# Interface edits in a minibinder for a DUF402 protein

The target was a DUF402 domain-containing protein from Eubacteriales.

Target sequence: MSKPILYRKRLIPAECILLKNDEILHAEEHLIVTRWNTIRPKKELSHGLSAFFLDKGIKISKFYSHTDELICWYCDIITHTFDEKTNTYVMIDLLADVLVYPDGMVKVVDLDELALATEKKLLSEEQLLIALRQLDWLLKTIYSGRFRDLLLYVDRFCPDDRFS

Starting binder: MRYFIDFENYRDMTLEELIEYRRLRRALKDKDSEDPLSDEEIERRIAALVEAILARIEAERRRRR

Predicted complex (target, then binder):
Amino acid sequence: MSKPILYRKRLIPAECILLKNDEILHAEEHLIVTRWNTIRPKKELSHGLSAFFLDKGIKISKFYSHTDELICWYCDIITHTFDEKTNTYVMIDLLADVLVYPDGMVKVVDLDELALATEKKLLSEEQLLIALRQLDWLLKTIYSGRFRDLLLYVDRFCPDDRFS
Amino acid sequence: MRYFIDFENYRDMTLEELIEYRRLRRALKDKDSEDPLSDEEIERRIAALVEAILARIEAERRRRR
């Protein structure tokens, strides 16, 4: 089976871009794993490994520094569409993010932007409810310690020592 | 000085301000951003935008008193 084409869609501002710099390491019905380097120089972030858990509506990315140290696990709340004819996924960002740090700190970010976007009708009520349900599932998974099970699955595809 | 728009002020943002605020924050945050500006310049623009938004909101609140 050929590797799918991946787009990322943002709702605010509206944009849809090809993830041309994401190297697909694994693709199956409910899981896509990629590795990448940042396109622009960034202060801390150098490269990462991303897992799209399509059936759960989350993306978990391992963020690494320029010295190959793990910064955090960055979790995005997403939905997707799939066009079988073109073998193309469009990953749709639903704004809310969760950061998990190696010391165990958990930060939920951009809930204020999610609320404002919904209030201004840039996000549908249905999209808001999806985002909240998926966020709740993710947080419960993190709080219960089951987040590690997801990470072990992603780590199976770690390509070299820079991603340890 | 870099600031978030806090909850007391979020509701008073215009749609245009929200769009530009998110554009800049996404340009800074995204691994896939091709924005020609450096992270430092984007940060300066975010700080300037936040200051302008807060000043406009404060001015409007003063007129209502």

All structures and binding effects described here were computed and would need experimental confirmation.

## Trial 1: L15E

Carrying L15E, the binder formed a stronger predicted interaction than the starting design and became the reference. In the binder's first helix, L15 had only grazed the target's K120 and L122, whereas glutamate packed against L122. Binder M13 and I19 also gained packing against target L116 and P13, respectively. No salt bridge appeared at position 15, so the benefit may have come from closer packing.

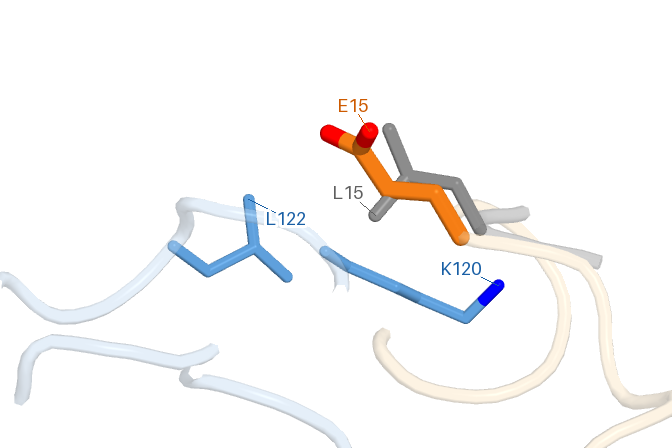
L15E beside target K120 and L122, with the old side chain gray, the new one orange and target residues blue. Each close-up shows one of several predicted models, with close polar atoms joined by dashes; only those that persist from model to model count as bonds in the text.

## Trial 2: E15M, D35N and L37I

The E15M, D35N and L37I variant was predicted to lose affinity and was dropped. Methionine packed against target K120 and L122. In the binder's central loop, N35 preserved the backbone hydrogen bond to target R40, but I37 did not. Binder R25 also lost its salt bridge to target D110. These polar losses may have outweighed the added packing.

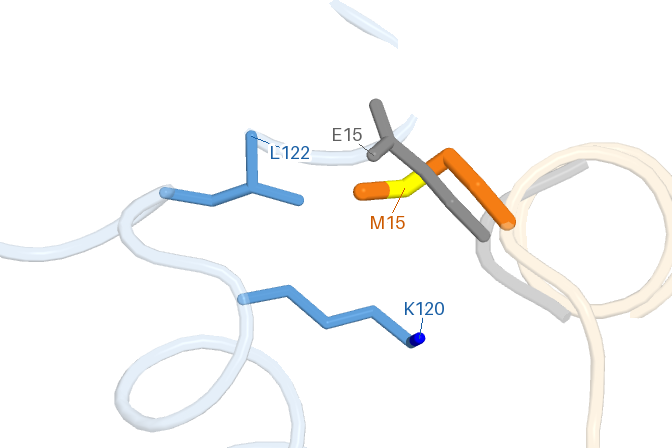
E15M with target K120 and L122.

## Trial 3: L18F and K29R

L18F with K29R likely favored complex formation, and the pair entered the reference. Both sat in the first helix. L18 had packed against target L116 alone, while the broader phenylalanine ring also reached E113, A117 and L122. K29 had made only glancing contacts, while arginine formed a salt bridge to target D110. Better coverage of a largely nonpolar patch and a new charge pair were both plausible contributors.

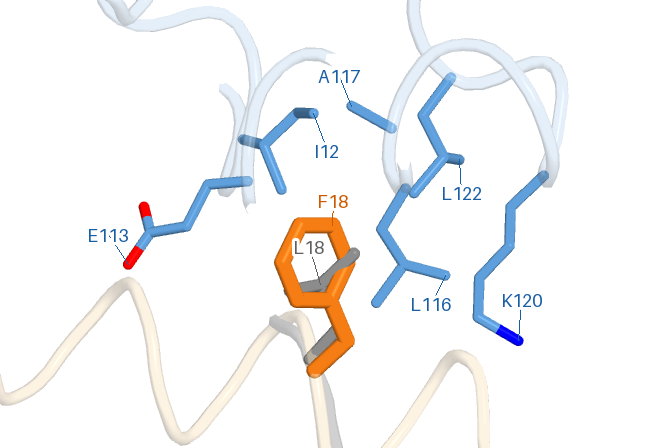
L18F with target I12, E113, L116, A117, K120 and L122.

## Trial 4: E15D, I19F and D30L

With E15D, I19F and D30L in place, the reference remained the better predicted binder. D15 traded packing on target L122 for a salt bridge to K120, and F19 shifted from target P13 to I12 and L122. In the central loop, D30 had paired with target R8 and R10, but leucine merely packed against R10. Removing the countercharge for these arginines was a plausible cost, though it was not tested separately.

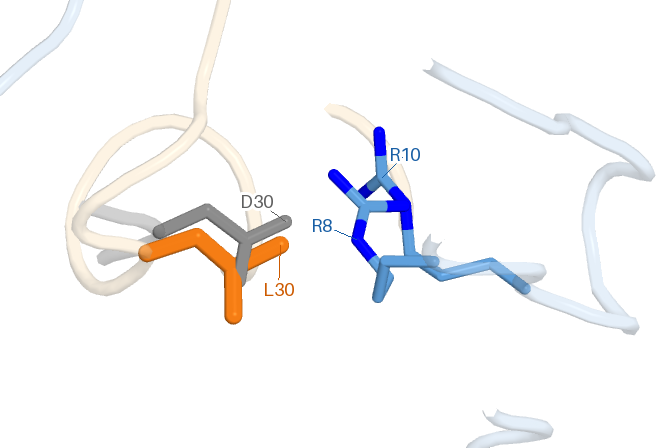
D30L with target R8 and R10.

## Trial 5: F18S, R26T and D35N

Taken together, F18S, R26T and D35N appeared to disfavor binding strongly and were discarded. Serine kept none of the ring's steady contacts, and threonine lost the salt bridges from binder R26 to target D97 and D110. N35 retained its backbone bond to target R40. The pose shifted, and binder Y10 came away from target E113 and L116, suggesting that the first helix had lost important anchoring.

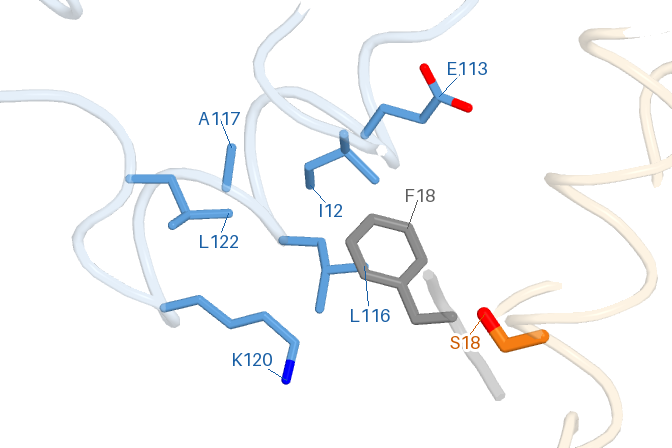
F18S with target I12, E113, L116, A117, K120 and L122.

## Trial 6: M13L and D39E

Carrying M13L and D39E, the binder roughly matched the reference in predicted binding, and neither edit was kept. Loop residue L13 preserved the backbone bond to target K120 and added packing on L116. In the second helix, E39 retained the salt bridge to target K42 and the bond to the K43 backbone, but lost the bridge to R40. Gains and losses may have balanced.

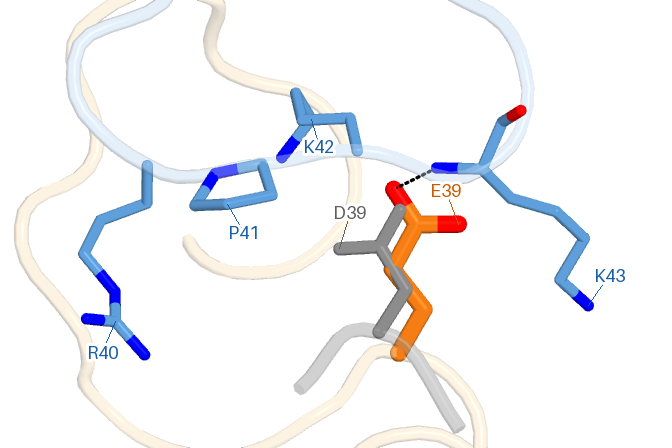
D39E with target R40, P41, K42 and K43.

## Trial 7: F7W, F18L and D35L

The F7W, F18L and D35L variant had lower predicted affinity and was set aside. Binder position 7 made no steady contact with either side chain. Leucine at 18 still packed against target L116 and A117 but no longer against E113 or L122, and L35 lost the backbone bond to target R40. Either the reduced packing or the loosened loop could have been responsible.

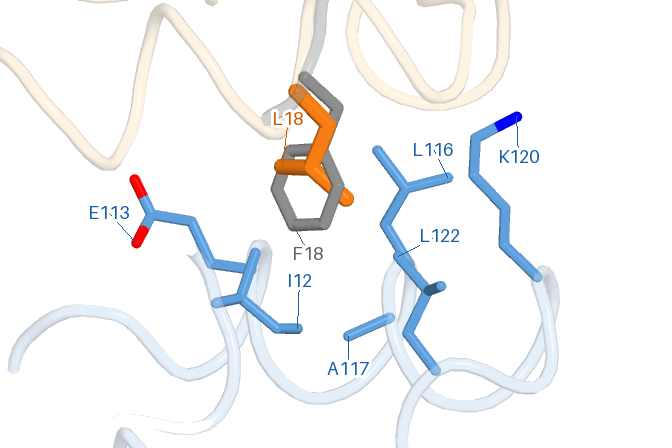
F18L with target I12, E113, L116, A117, K120 and L122.

## Trial 8: E34Q

E34Q likely left complex formation about unchanged, so the reference stood. The neutral amide gave up this loop position's salt bridge to target K20 but still packed against I39. Binder S33 gained a hydrogen bond to target R40, while binder K31 lost its backbone bond to target I39. The charge at 34 seemed dispensable.

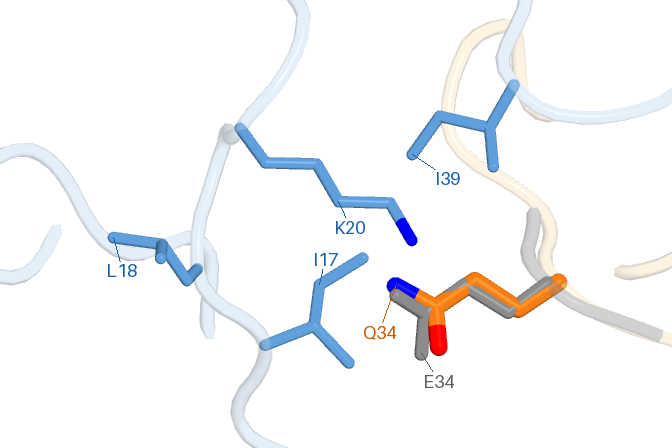
E34Q with target I17, L18, K20 and I39.

## Trial 9: E40D

With E40D, the reference was about matched as a predicted binder and was retained. In the second helix, glutamate had packed against target K43, and the shorter aspartate formed a salt bridge with it. Binder E43 had paired with that lysine in the starting design, so another acidic partner may have added little.

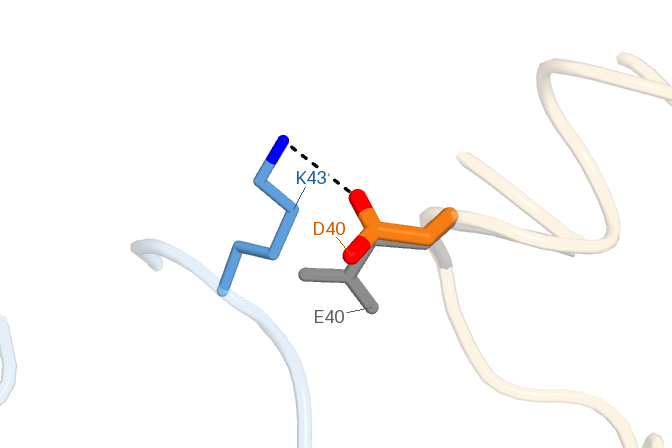
E40D with target K43.

## Trial 10: E15K and I42T

As a pair, E15K and I42T appeared to be binding-neutral in the prediction and were not adopted. K15 packed against target L122 and K120, while binder position 42, in the second helix, only brushed target R40 before and after. Tolerance of the charge reversal suggested that position 15 did not depend on being acidic.

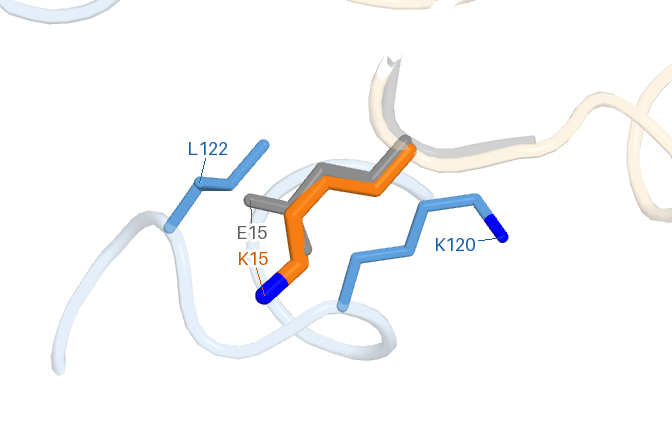
E15K with target K120 and L122.

## Trial 11: F18W, D32T and E40S

Carrying F18W, D32T and E40S, the binder formed a far weaker predicted interaction, and the reference stayed. Tryptophan left target E113 and reached I12 and K120, while binder M13 lost its backbone bond to K120 and binder E15 its packing on L122. The larger ring may have crowded its neighbors. However, T32 also reduced a loop salt bridge with target R8 to a hydrogen bond, and S40 barely reached target K43, so the cause remained unresolved.

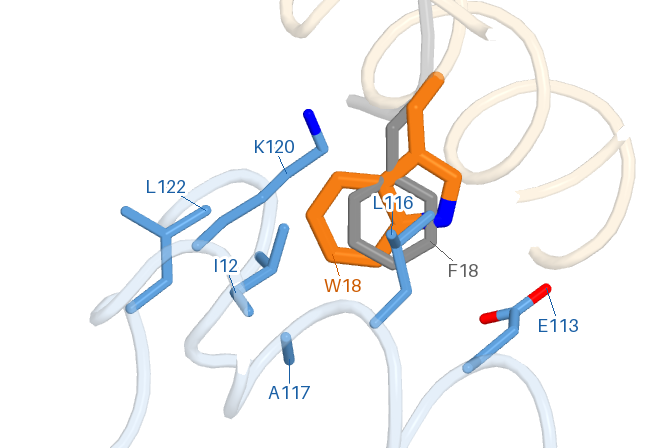
F18W with target I12, E113, L116, A117, K120 and L122.

## Trial 12: T14D, Y21N and R22D

The T14D, Y21N and R22D variant was predicted to bind far more poorly and was abandoned. It could not be placed reliably on the target, so its contacts were unknown. Binder T14 and Y21 had been marginal at the interface. R22, in the first helix, had bonded to the target's I12 backbone, packed against I12, L95 and E113, and paired with D93 and E113. Putting an acid among those acids was the likeliest cause.

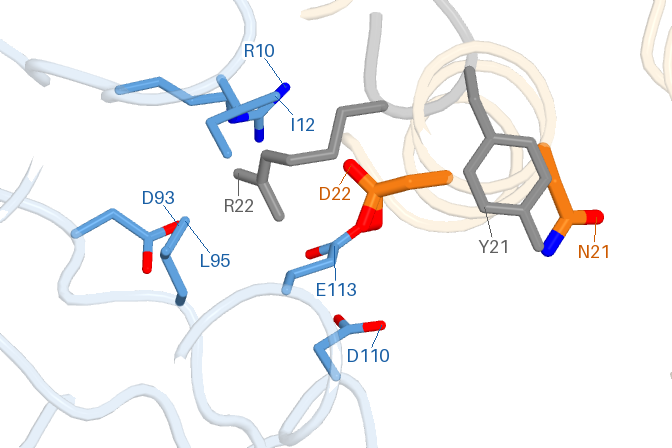
R22D and Y21N with target R10, I12, D93, L95, D110 and E113.

## Trial 13: Y10V, E34Q and E40D

Y10V, E34Q and E40D together likely favored complex formation, and this variant became the reference. Q34 and D40 made the same contacts as when tried singly. Their earlier neutrality pointed to Y10V, alone or in combination with them. Yet valine only skimmed target D112 and L116, where the loop tyrosine had packed and also bonded to the E113 backbone. Binder K31 gained packing on target F63, but the contacts did not clearly explain the improvement.

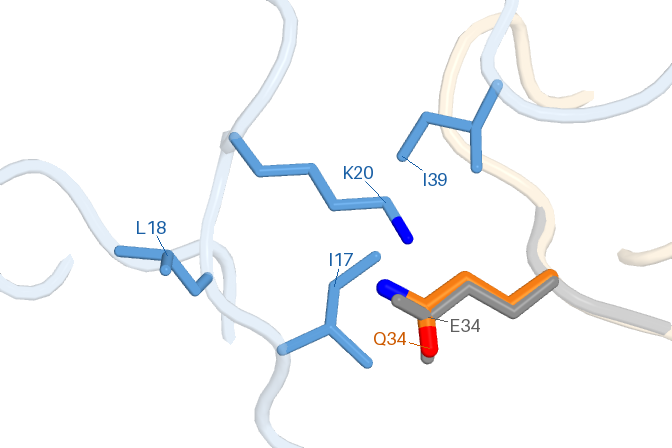
E34Q with target I17, L18, K20 and I39.

## Trial 14: I5N, E15Q and D39M

Once I5N, E15Q and D39M were introduced, the reference was still the better predicted binder. N5 lost a faint contact with target D112, and Q15 packed against target K120 and L122. M39 still lay against target K42 and K43, but lacked aspartate's salt bridges to R40 and K42 and its bond to the K43 backbone. Packing alone seemed a poor substitute beside this basic loop, although binder R11 also lost its bridge to target E119.

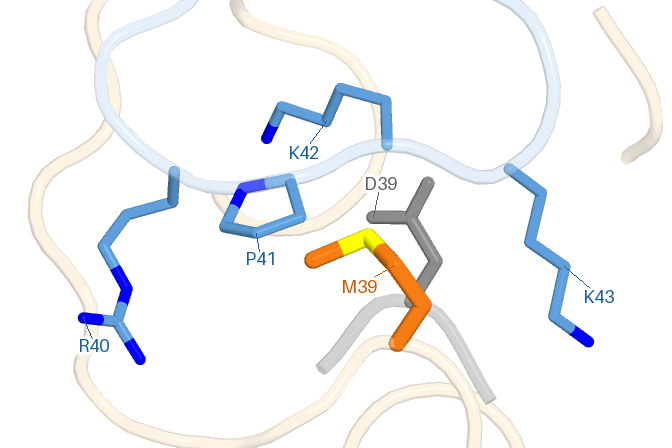
D39M with target R40, P41, K42 and K43.

## Trial 15: R29D, D39W and I42Y

Taken as a set, R29D, D39W and I42Y appeared to disfavor binding and were not kept. D29 lost the salt bridge to target D110, W39 packed against target K42 and K43 without aspartate's polar bonds, and Y42 made no steady contact. Binder L28 also lost its backbone bond to target K42. Broken charge pairing at both 29 and 39 offered a reasonable explanation.

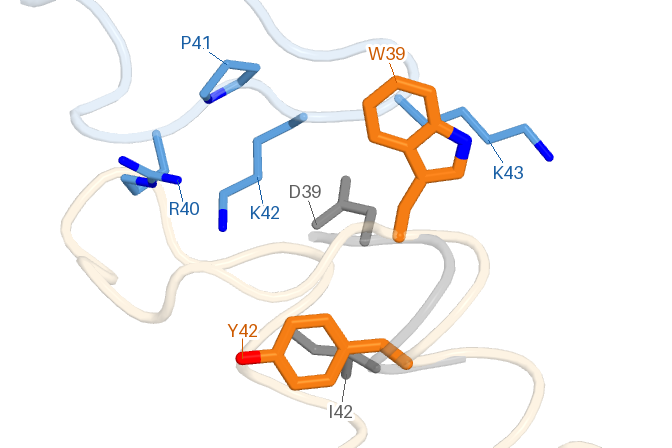
D39W and I42Y with target R40, P41, K42 and K43.

## Trial 16: R11P, K31P and D35L

Carrying R11P, K31P and D35L, the binder formed a weaker predicted interaction than the reference, which was retained. All three edits lay in loops. P11 lost the salt bridge to target E119. P31 packed against target W36, L45 and F63 and gained a backbone bond to I39, but gave up the bridge to target D22. L35 again lost the backbone bond to target R40. The added contacts apparently did not repay these losses.

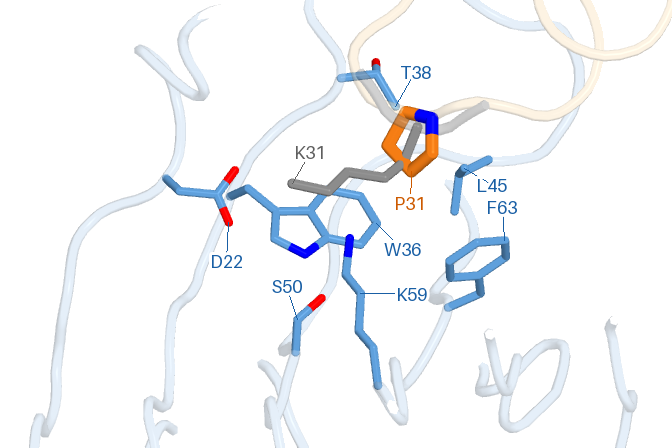
K31P with target D22, W36, T38, L45, S50, K59 and F63.

## The resulting design and the target's preferences

The best design came from trial 13 and carried Y10V, L15E, L18F, K29R, E34Q and E40D. Its predicted binding was far better than the starting design's, and its interface was modelled with confidence.

Final binder: MRYFIDFENVRDMTEEEFIEYRRLRRALRDKDSQDPLSDDEIERRIAALVEAILARIEAERRRRR

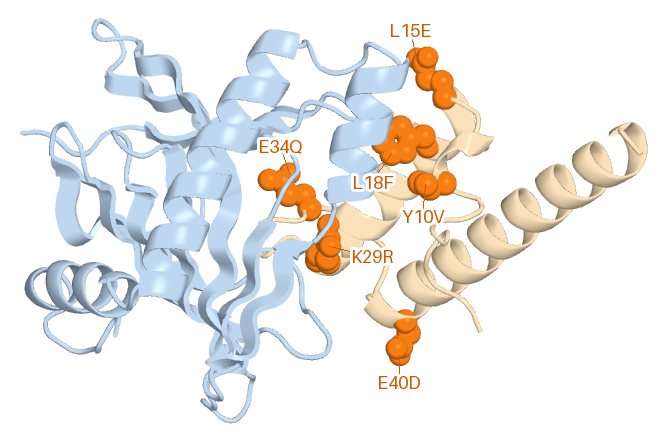
The final complex, with the target pale blue, the binder pale orange and side chains that differ from the start shown as orange spheres.

In the first helix, the predictions favored phenylalanine at binder position 18, against target L116, A117 and L122. Variants with serine, leucine or tryptophan there fared worse, though always alongside other edits. Arginines at binder positions 22, 25, 26 and 29 complemented the acidic surface formed by target D97, D110 and E113.

Further along, the preferred charge reversed. Binder D30 and D32 met target R8, with D30 also reaching R10, and acids at binder positions 39, 40 and 43 faced target R40, K42 and K43. The best design also kept salt bridges from binder R11 and K31 to target E119 and D22, and backbone bonds from binder D35 and L37 to target R40.

Binder position 15 tolerated either charge, position 34 needed none, and position 10 did not need an aromatic ring. Overall, the predictions argued against acids at binder positions 22 or 29, hydrophobic replacements at 30, 35 or 39, and trading established charge pairs for extra bulk.